User: The target is a UbiC transcription regulator-associated domain-containing protein: MPEAHENSSEPHEPYEPHEPSESREPHEPRGPQDPHEPPTPRIRWTRPNLRYQWEKDRARFPKERRARSGVMEYDTGLPASELVFHASYRDVPADPALAAAFGVPEGTVLVERTYRTRPAAERAPLALVTSRLVRHMVAANPDLLTEAREPWPGGTPHQLATVGIELDRVEDRVTSRPPTAAEIRELDLPPGAAVLLLRKRCFDTAGRVVELSDITLPADRTELVFTTPLRPW

The starting nanobody, numbered sequentially along its chain, is: QVQLVESGGGLVQPGGRLRLSCAASGFTGNPNAMQWYRQSPGTERELVAAINRDGDVTDYGDSVKGRFTISRDNAKTTVYLEMNSLKPEDTATYYCSAITIGKRYWGRGTQVTVSS

In silico complex, binder last:
């Protein structure tokens, strides 16, 4: 049964909530810390689910508009000049759990994409991100098989659009646990901090899982914000 | 009106060579990516080769790596498939494909038959 009313205009389109509007840049480290000076506070940031619609809408814009801002700029309010980005790709076979999560046969080749974005003023990345695409679903555009074009204007939703894939919905599964030793080092976690574990699955309009990301977030400085708009009567 | 028109198919002996061409028209600018697919009777259509917009990144199906080369001429909006060391299992209808945002386009196909 068809649903839902849509507003013909965007009366509640979120203002991009993390544009830097303000007065001070985040604190910048000053080389080796002087023991008599208090540590520079770390950037605290939010990850709102509302940006998923913004990401999808951006995929239809011209390249120049898509290049203005990415998801980390959106989430942090920092400009791209204050963020350091790294990406690395490799082909991996889907193990039984990943194959089930994608709905593909075991051994299906995935393009595994490791992303790190770090505030230039800090030593640790904002999150540990591992994203996966199904290689045969994206191979029609071979630019998607190599990190050489990263950072990609318009991100993953635009990448998928270049092979005719339109995102329909995003599923976020969130849990938490104590960090591993590697996570403490990589995220520079304070004693007693937990990690938030976010597994994101993106579905296309045909109901396929077209992206699966595992995101490890430092719980001491990250807030996940879930907003669900409710349609009027 | 977007059209993709393949040419260059035919009958060739094993070990032979062919060059397929696909002329694209009706696009605004060059397509983001172009591909060659093939299909034999009783099989599913398979990706043979893909090339990005600039022509500097390619990918190939495992069965054709080292024997086939995809290239493009953006001034003519044309993609090519150089097919060398042809085998009977390369016998198929070969289709050109192009992708823009949100749309995929197909040609009508050209037959390649590798036989004595």
């Amino acid at each position: 049964m068809p649903e839902a009313h849509e507003n013909s205009s965007e009366p509640h389109e979120p203002y991009e909530p993390h544009e830097p509007s303000e007065s001070r840049e985040p604190h910048e480290p000053r080389g080796p810390q002087d023991p008599h000076e208090p540590p520079t506070p770390r950037i605290r940031w939010t990850r709102p689910n509302l940006r998923y619609q913004w990401e999808k809408d951006r995929a239809r814009f011209p390249k120049e508009r898509r290049a203005r801002s990415g998801v980390m700029e959106y989430d942090t309010g920092l400009p791209a000049s204050e963020l350091v980005f790294h990406a690395s790709y490799r082909d991996v076979p889907a193990d039984p759990a990943l194959a089930a999560a994608f709905g593909v046969p075991e051994g299906t080749v995935l393009v595994e994409r490791t992303y790190r974005t770090r505030p230039a003023a800090e030593r640790a990345p904002l999150a540990l991100v591992t994203s996966r695409l199904v290689r045969h679903m994206v191979a029609a555009n071979p630019d998607l098989l190599t990190e050489a074009r990263e950072p990609w204007p318009g991100g993953t939703p635009h990448q998928l659009a270049t092979v005719g894939i339109e995102l329909d919905r995003v599923e976020d599964r969130v849990t938490s646990r104590p960090p591993t030793a590697a996570e403490i080092r990589e995220l520079d976690l304070p004693p007693g901090a937990a990690v938030l574990l976010l597994r994101k699955r993106c579905f296309d309009t045909a109901g396929r899982v077209v992206e699966l990301s595992d995101i490890t977030l430092p719980a001491d400085r990250t807030e996940l914000v879930f907003t669900t708009p409710l349609r009027p009567w | 009106q977007v059209q993709l028109v393949e040419s260059g198919g035919g009958l060739v002996q094993p070990g032979g060579r062919l060059r397929l061409s696909c002329a694209a028209s009706g696009f605004t600018g060059n397509p983001n990516a172009m591909q060659w697919y093939r299909q034999s009777p009783g099989t599913e259509r398979e990706l043979v080769a893909a090339i990005n917009r600039d022509g500097d990144v390619t990918d190939y199906g495992d069965s054709v790596k080292g024997r086939f080369t995809i290239s493009r001429d953006n001034a003519k909006t044309t993609v090519y498939l150089e097919m060398n060391s042809l085998k009977p299992e390369d016998t198929a209808t070969y289709y050109c494909s192009a992708i823009t945002i949100g749309k995929r386009y197909w040609g009508r196909g050209t037959q390649v038959t590798v036989s004595s």

Reply: All structures and outcomes here are computed rather than measured, with each effect judged by comparing predicted interfaces.

User: What does Ala33Val do to the binder?

Reply: It is expected to hurt badly. Ala33, in CDR1, rests against the target's Asn141, and with valine there the binder cannot be placed reliably. The likely reason is that the space suits a methyl group but not a branched side chain. The starting design remains the baseline.

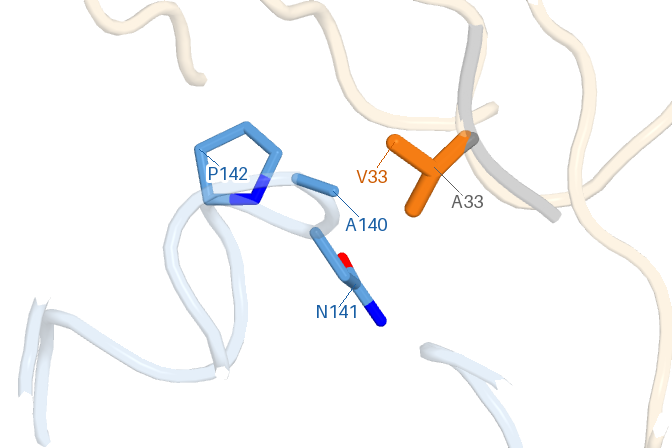
Ala33Val overlaid on the baseline pose, with the old side chain in gray, the new one in orange, and target residues Ala140, Asn141 and Pro142 in blue. Dashes in these pictures mark polar contacts in a single prediction; the text follows the consensus of the predictions, so the two can differ.

User: What about Gln35Lys?

Reply: The modelled interface deteriorates sharply, so glutamine stays. Gln35, in CDR1, lies against the target's Ala140 and hydrogen-bonds to its backbone. The lysine variant has no dependable pose, which suggests that a longer, charged side chain cannot stand in for the neutral amide.

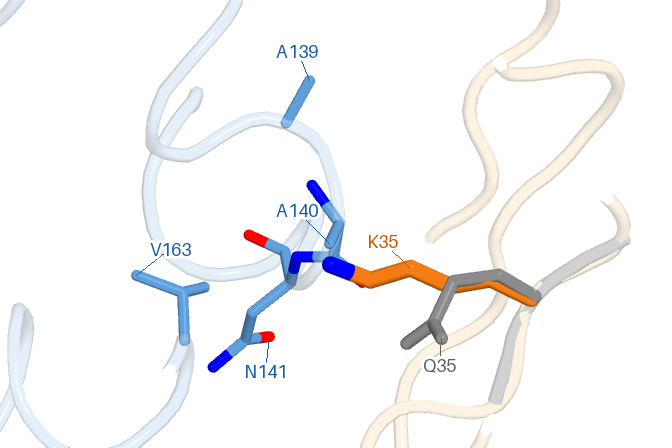
Gln35Lys overlaid on the baseline pose, near target residues Ala139, Ala140, Asn141 and Val163.

User: How does Asn52Asp fare?

Reply: This variant is predicted to bind far more weakly and is dropped. Asn52, in CDR2, sits against the target's Asp143 and hydrogen-bonds to it, whereas aspartate leaves the binder's placement uncertain. The shape is nearly the same, so the probable cause is chemical: a hydrogen-bond donor disappears, and a negative charge appears beside another.

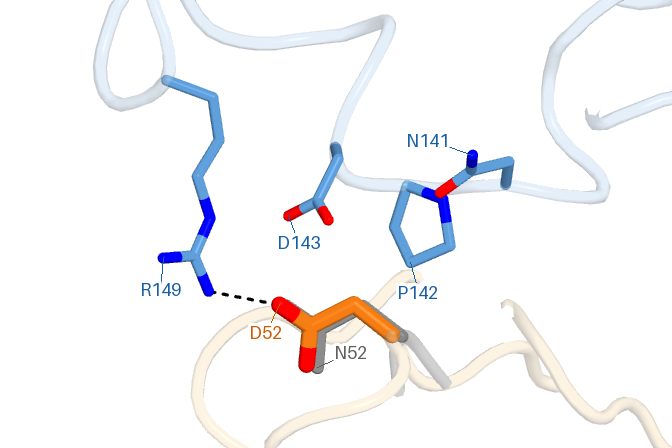
Asn52Asp with target residues Asn141, Pro142, Asp143 and Arg149.

User: And Ile99Phe?

Reply: Predicted binding is about the same. Ile99, in CDR3, contacts the target's Thr162 and Val163. Phenylalanine keeps those contacts and also reaches Ala140 and Gly164. There seems to be room for a larger hydrophobic group, but the extra contact brings no clear benefit, and the baseline keeps isoleucine.

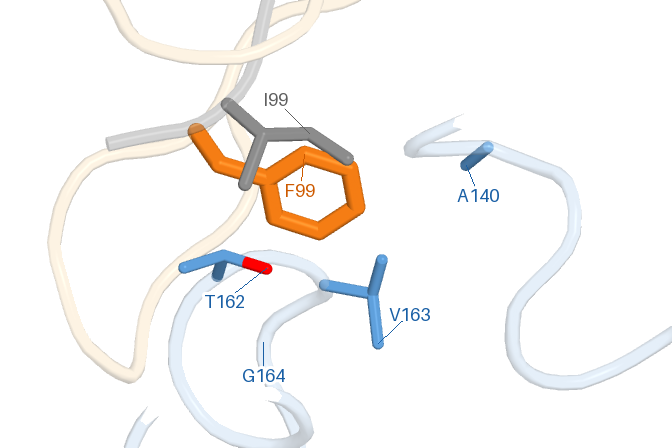
Ile99Phe with target residues Ala140, Thr162, Val163 and Gly164.

User: What happens with Ile51Met?

Reply: The modelled interface holds roughly level. Ile51, in CDR2, only grazes the target's Pro142, and methionine brushes both Pro142 and Ala140. Elsewhere, the binder's Asn32 gains contact with the target's Thr162 while Ile99 loses it, and the binder's Gly102 loses its backbone hydrogen bond to the target's Ala161. These shifts may offset one another, and the change is not kept.

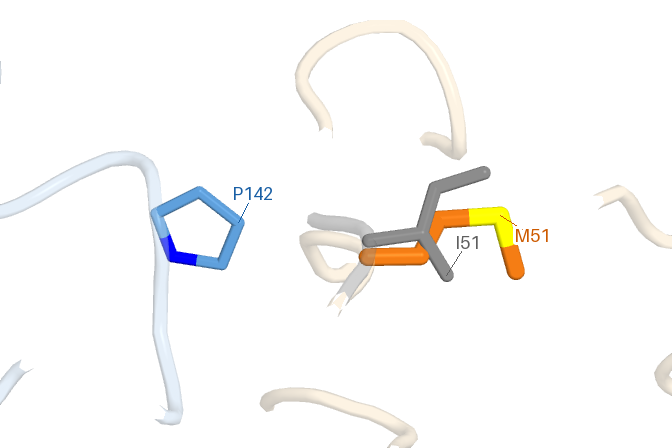
Ile51Met with target residue Pro142.

User: What is the effect of Ala50Asp?

Reply: Much weaker binding is predicted, so alanine stays. Ala50, in CDR2, nestles against the target's Ala140 and Pro142, and no trustworthy pose emerges with aspartate. A larger, charged group would presumably crowd this nonpolar patch and shed its water without finding a partner.

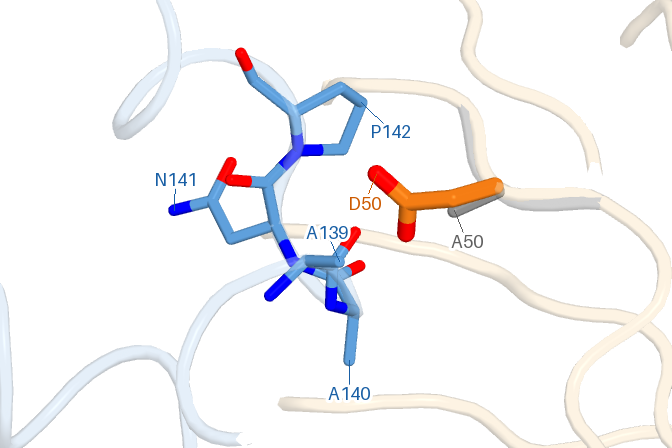
Ala50Asp overlaid on the baseline pose, near target residues Ala139, Ala140, Asn141 and Pro142.

User: How about Val57Asn?

Reply: This change is expected to help. Val57, in CDR2, leans on the target's Pro142. Asparagine preserves that contact and adds a hydrogen bond to the target's Asp143. The gain plausibly comes from offering the carboxylate a donor, which valine's side chain lacks, at little cost in size. This variant becomes the baseline.

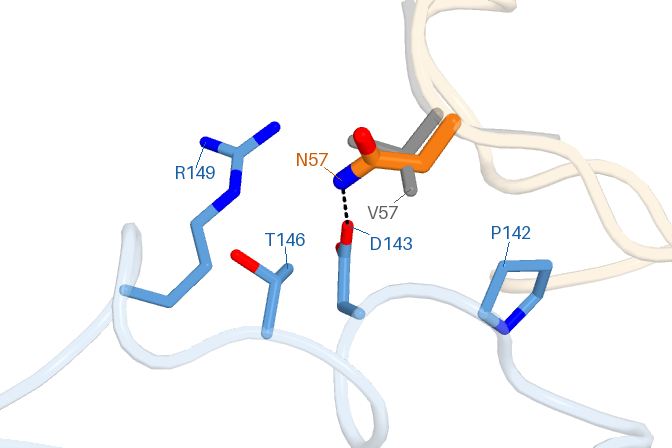
Val57Asn with target residues Pro142, Asp143, Thr146 and Arg149.

User: With Asn57 in place, what does Asn52Asp do?

Reply: Again the modelled interface deteriorates severely. In the baseline, Asn52 still touches and hydrogen-bonds to the target's Asp143, and with aspartate the pose becomes unreliable. The binder's new donor at position 57 apparently cannot compensate, so Asn52 is retained.

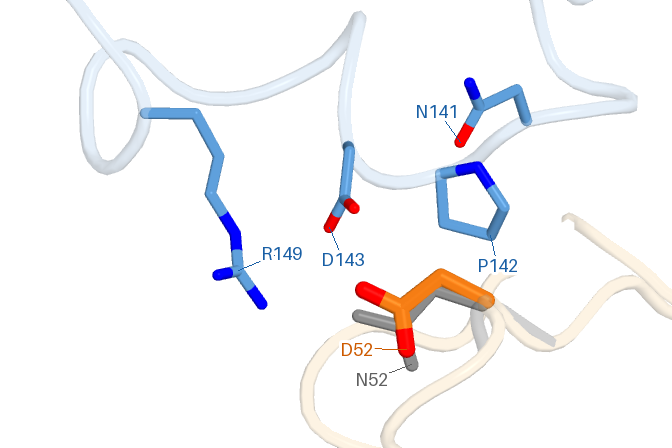
Asn52Asp overlaid on the baseline pose, near target residues Asn141, Pro142, Asp143 and Arg149.

User: What comes of Arg104Ile?

Reply: The variant is predicted to bind more weakly and is set aside. Arg104, in CDR3, makes only glancing contact with the target's Ala140 and Val163, and isoleucine skims Val163 alone. Such faint contacts do not explain the loss.

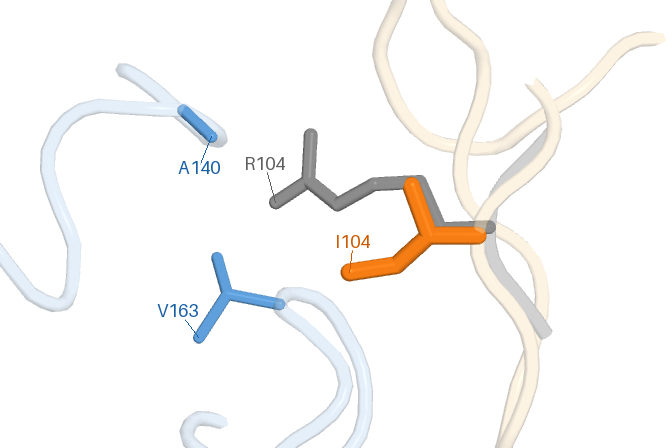
Arg104Ile with target residues Ala140 and Val163.

User: And Ala33Val on the current baseline?

Reply: As before, it is expected to hurt greatly. Alanine still fits against the target's Asn141, while valine leaves the binder without a convincing placement. The apparent size limit persists with Asn57 present, and Ala33 stays.

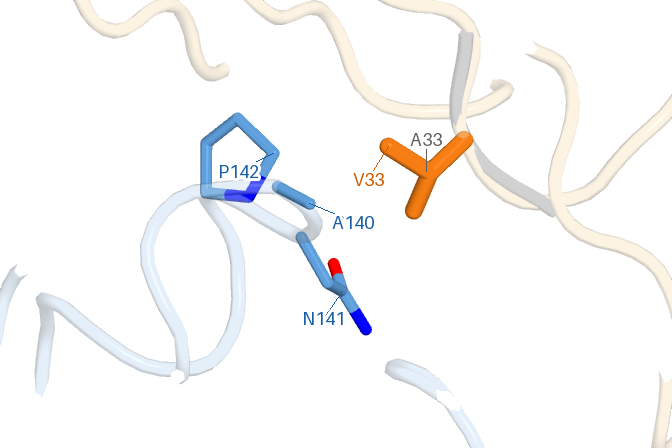
Ala33Val overlaid on the baseline pose, near target residues Ala140, Asn141 and Pro142.

User: What does Asn52Lys do?

Reply: It is predicted to weaken binding drastically and is not adopted. Lysine could in principle replace asparagine's hydrogen bond to the target's Asp143 with a salt bridge, yet no reliable pose results. Opposite charge seems not to be enough, perhaps because lysine is too long to put its donor where the short amide does.

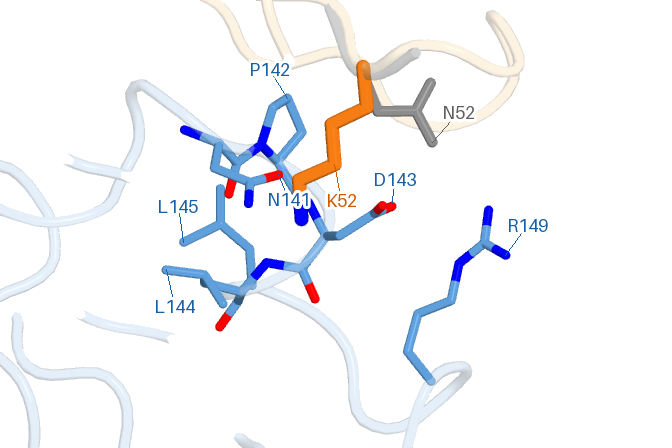
Asn52Lys overlaid on the baseline pose, near target residues Asn141 to Leu145 and Arg149.

User: What about Asn52Trp?

Reply: The modelled interface deteriorates by a wide margin, leaving the baseline unchanged. Where asparagine fits against the target's Asp143, tryptophan gives no well-defined complex. Its ring can donate a hydrogen bond, but is probably too bulky to reproduce asparagine's geometry.

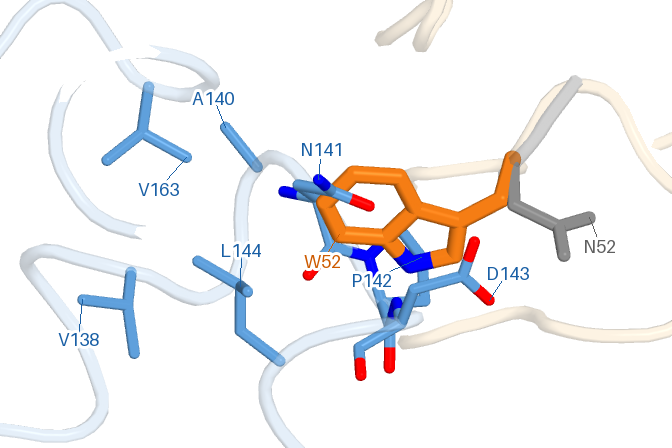
Asn52Trp overlaid on the baseline pose, near target residues including Asn141, Pro142, Asp143 and Leu144.

User: How does Gly102Asp fare?

Reply: This variant is predicted to bind more tightly. In the current baseline, Gly102 of CDR3 has only marginal contact with the target's Ala161. Aspartate forms a salt bridge with the target's Arg60, and the binder's Asn32 also comes to rest on the target's Thr162. The charge pair is the likeliest source of the gain, though the added packing may contribute. The change joins Val57Asn in the baseline.

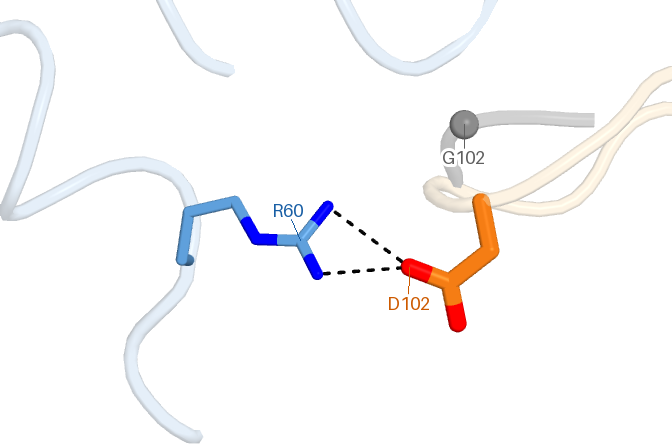
Gly102Asp with target residue Arg60.

User: And Asn52Val?

Reply: It is expected to hurt a great deal, so asparagine remains. Valine is close in size, but its side chain cannot hydrogen-bond to the target's Asp143 as Asn52 does, and the binder's position becomes uncertain. Together with the other replacements here, this suggests a need for both compactness and a well-placed donor.

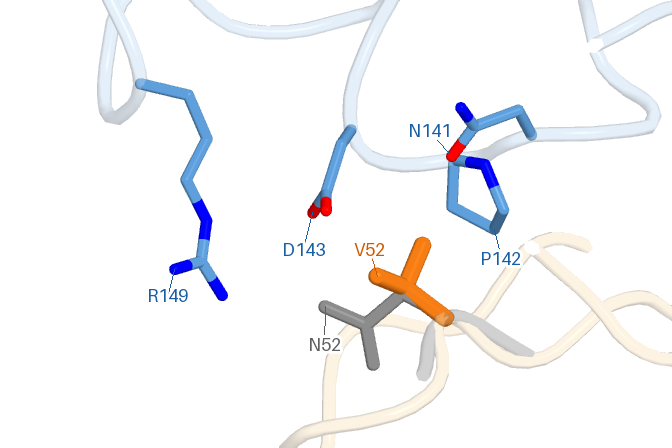
Asn52Val overlaid on the baseline pose, near target residues Asn141, Pro142, Asp143 and Arg149.

User: Which design comes out best overall?

Reply: The Val57Asn/Gly102Asp variant, which is predicted to bind far more tightly than the starting design and has a confidently modelled interface.

Its sequence is: QVQLVESGGGLVQPGGRLRLSCAASGFTGNPNAMQWYRQSPGTERELVAAINRDGDNTDYGDSVKGRFTISRDNAKTTVYLEMNSLKPEDTATYYCSAITIDKRYWGRGTQVTVSS

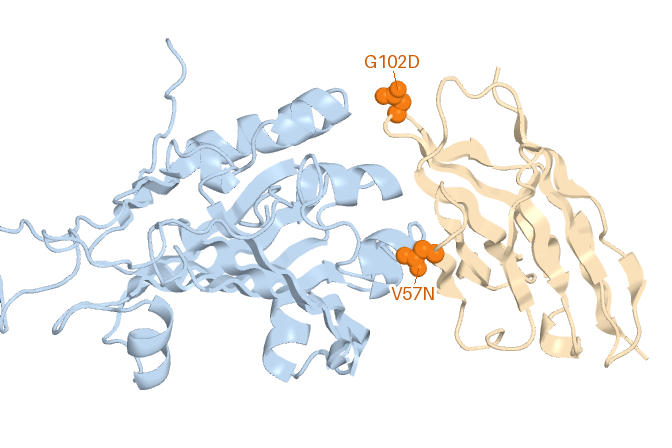
The whole final complex, with the target in pale blue, the binder in pale orange and the Val57Asn/Gly102Asp side chains as orange spheres.

User: What does this target want from a binder?

Reply: The predictions favor a close fit around the target's stretch from Ala139 to Asp143. On the binder, that means small side chains at Ala33 and Ala50, with framework Leu47 against the target's Ala139. Neutral amides supply the hydrogen bonds: Gln35 to the backbone of the target's Ala140, Asn52 to its Asp143, and Asn57 to both Asp143 and the Pro142 backbone.

Around this core, the favored design pairs binder aspartates with target arginines: Asp54 and Asp56 with Arg149, Asp59 with Arg135, and Asp102 with Arg60. Only Asp102 is isolated by a variant, and Asp56 also lies near the like charge of the target's Asp143. Hydrophobic CDR3 residues cover a neighboring helix, with Ile99 on the target's Val163 and Ile101 on its His158 and Ala161. Phenylalanine at binder position 99 or methionine at 51 is tolerated without predicted gain.

The predictions argue against valine at binder position 33, charge in the core at 35, 50 or 52, bulky or nonpolar replacements for Asn52, and isoleucine in place of Arg104. They favor keeping the snug core and adding polar groups where a complementary target side chain is within reach.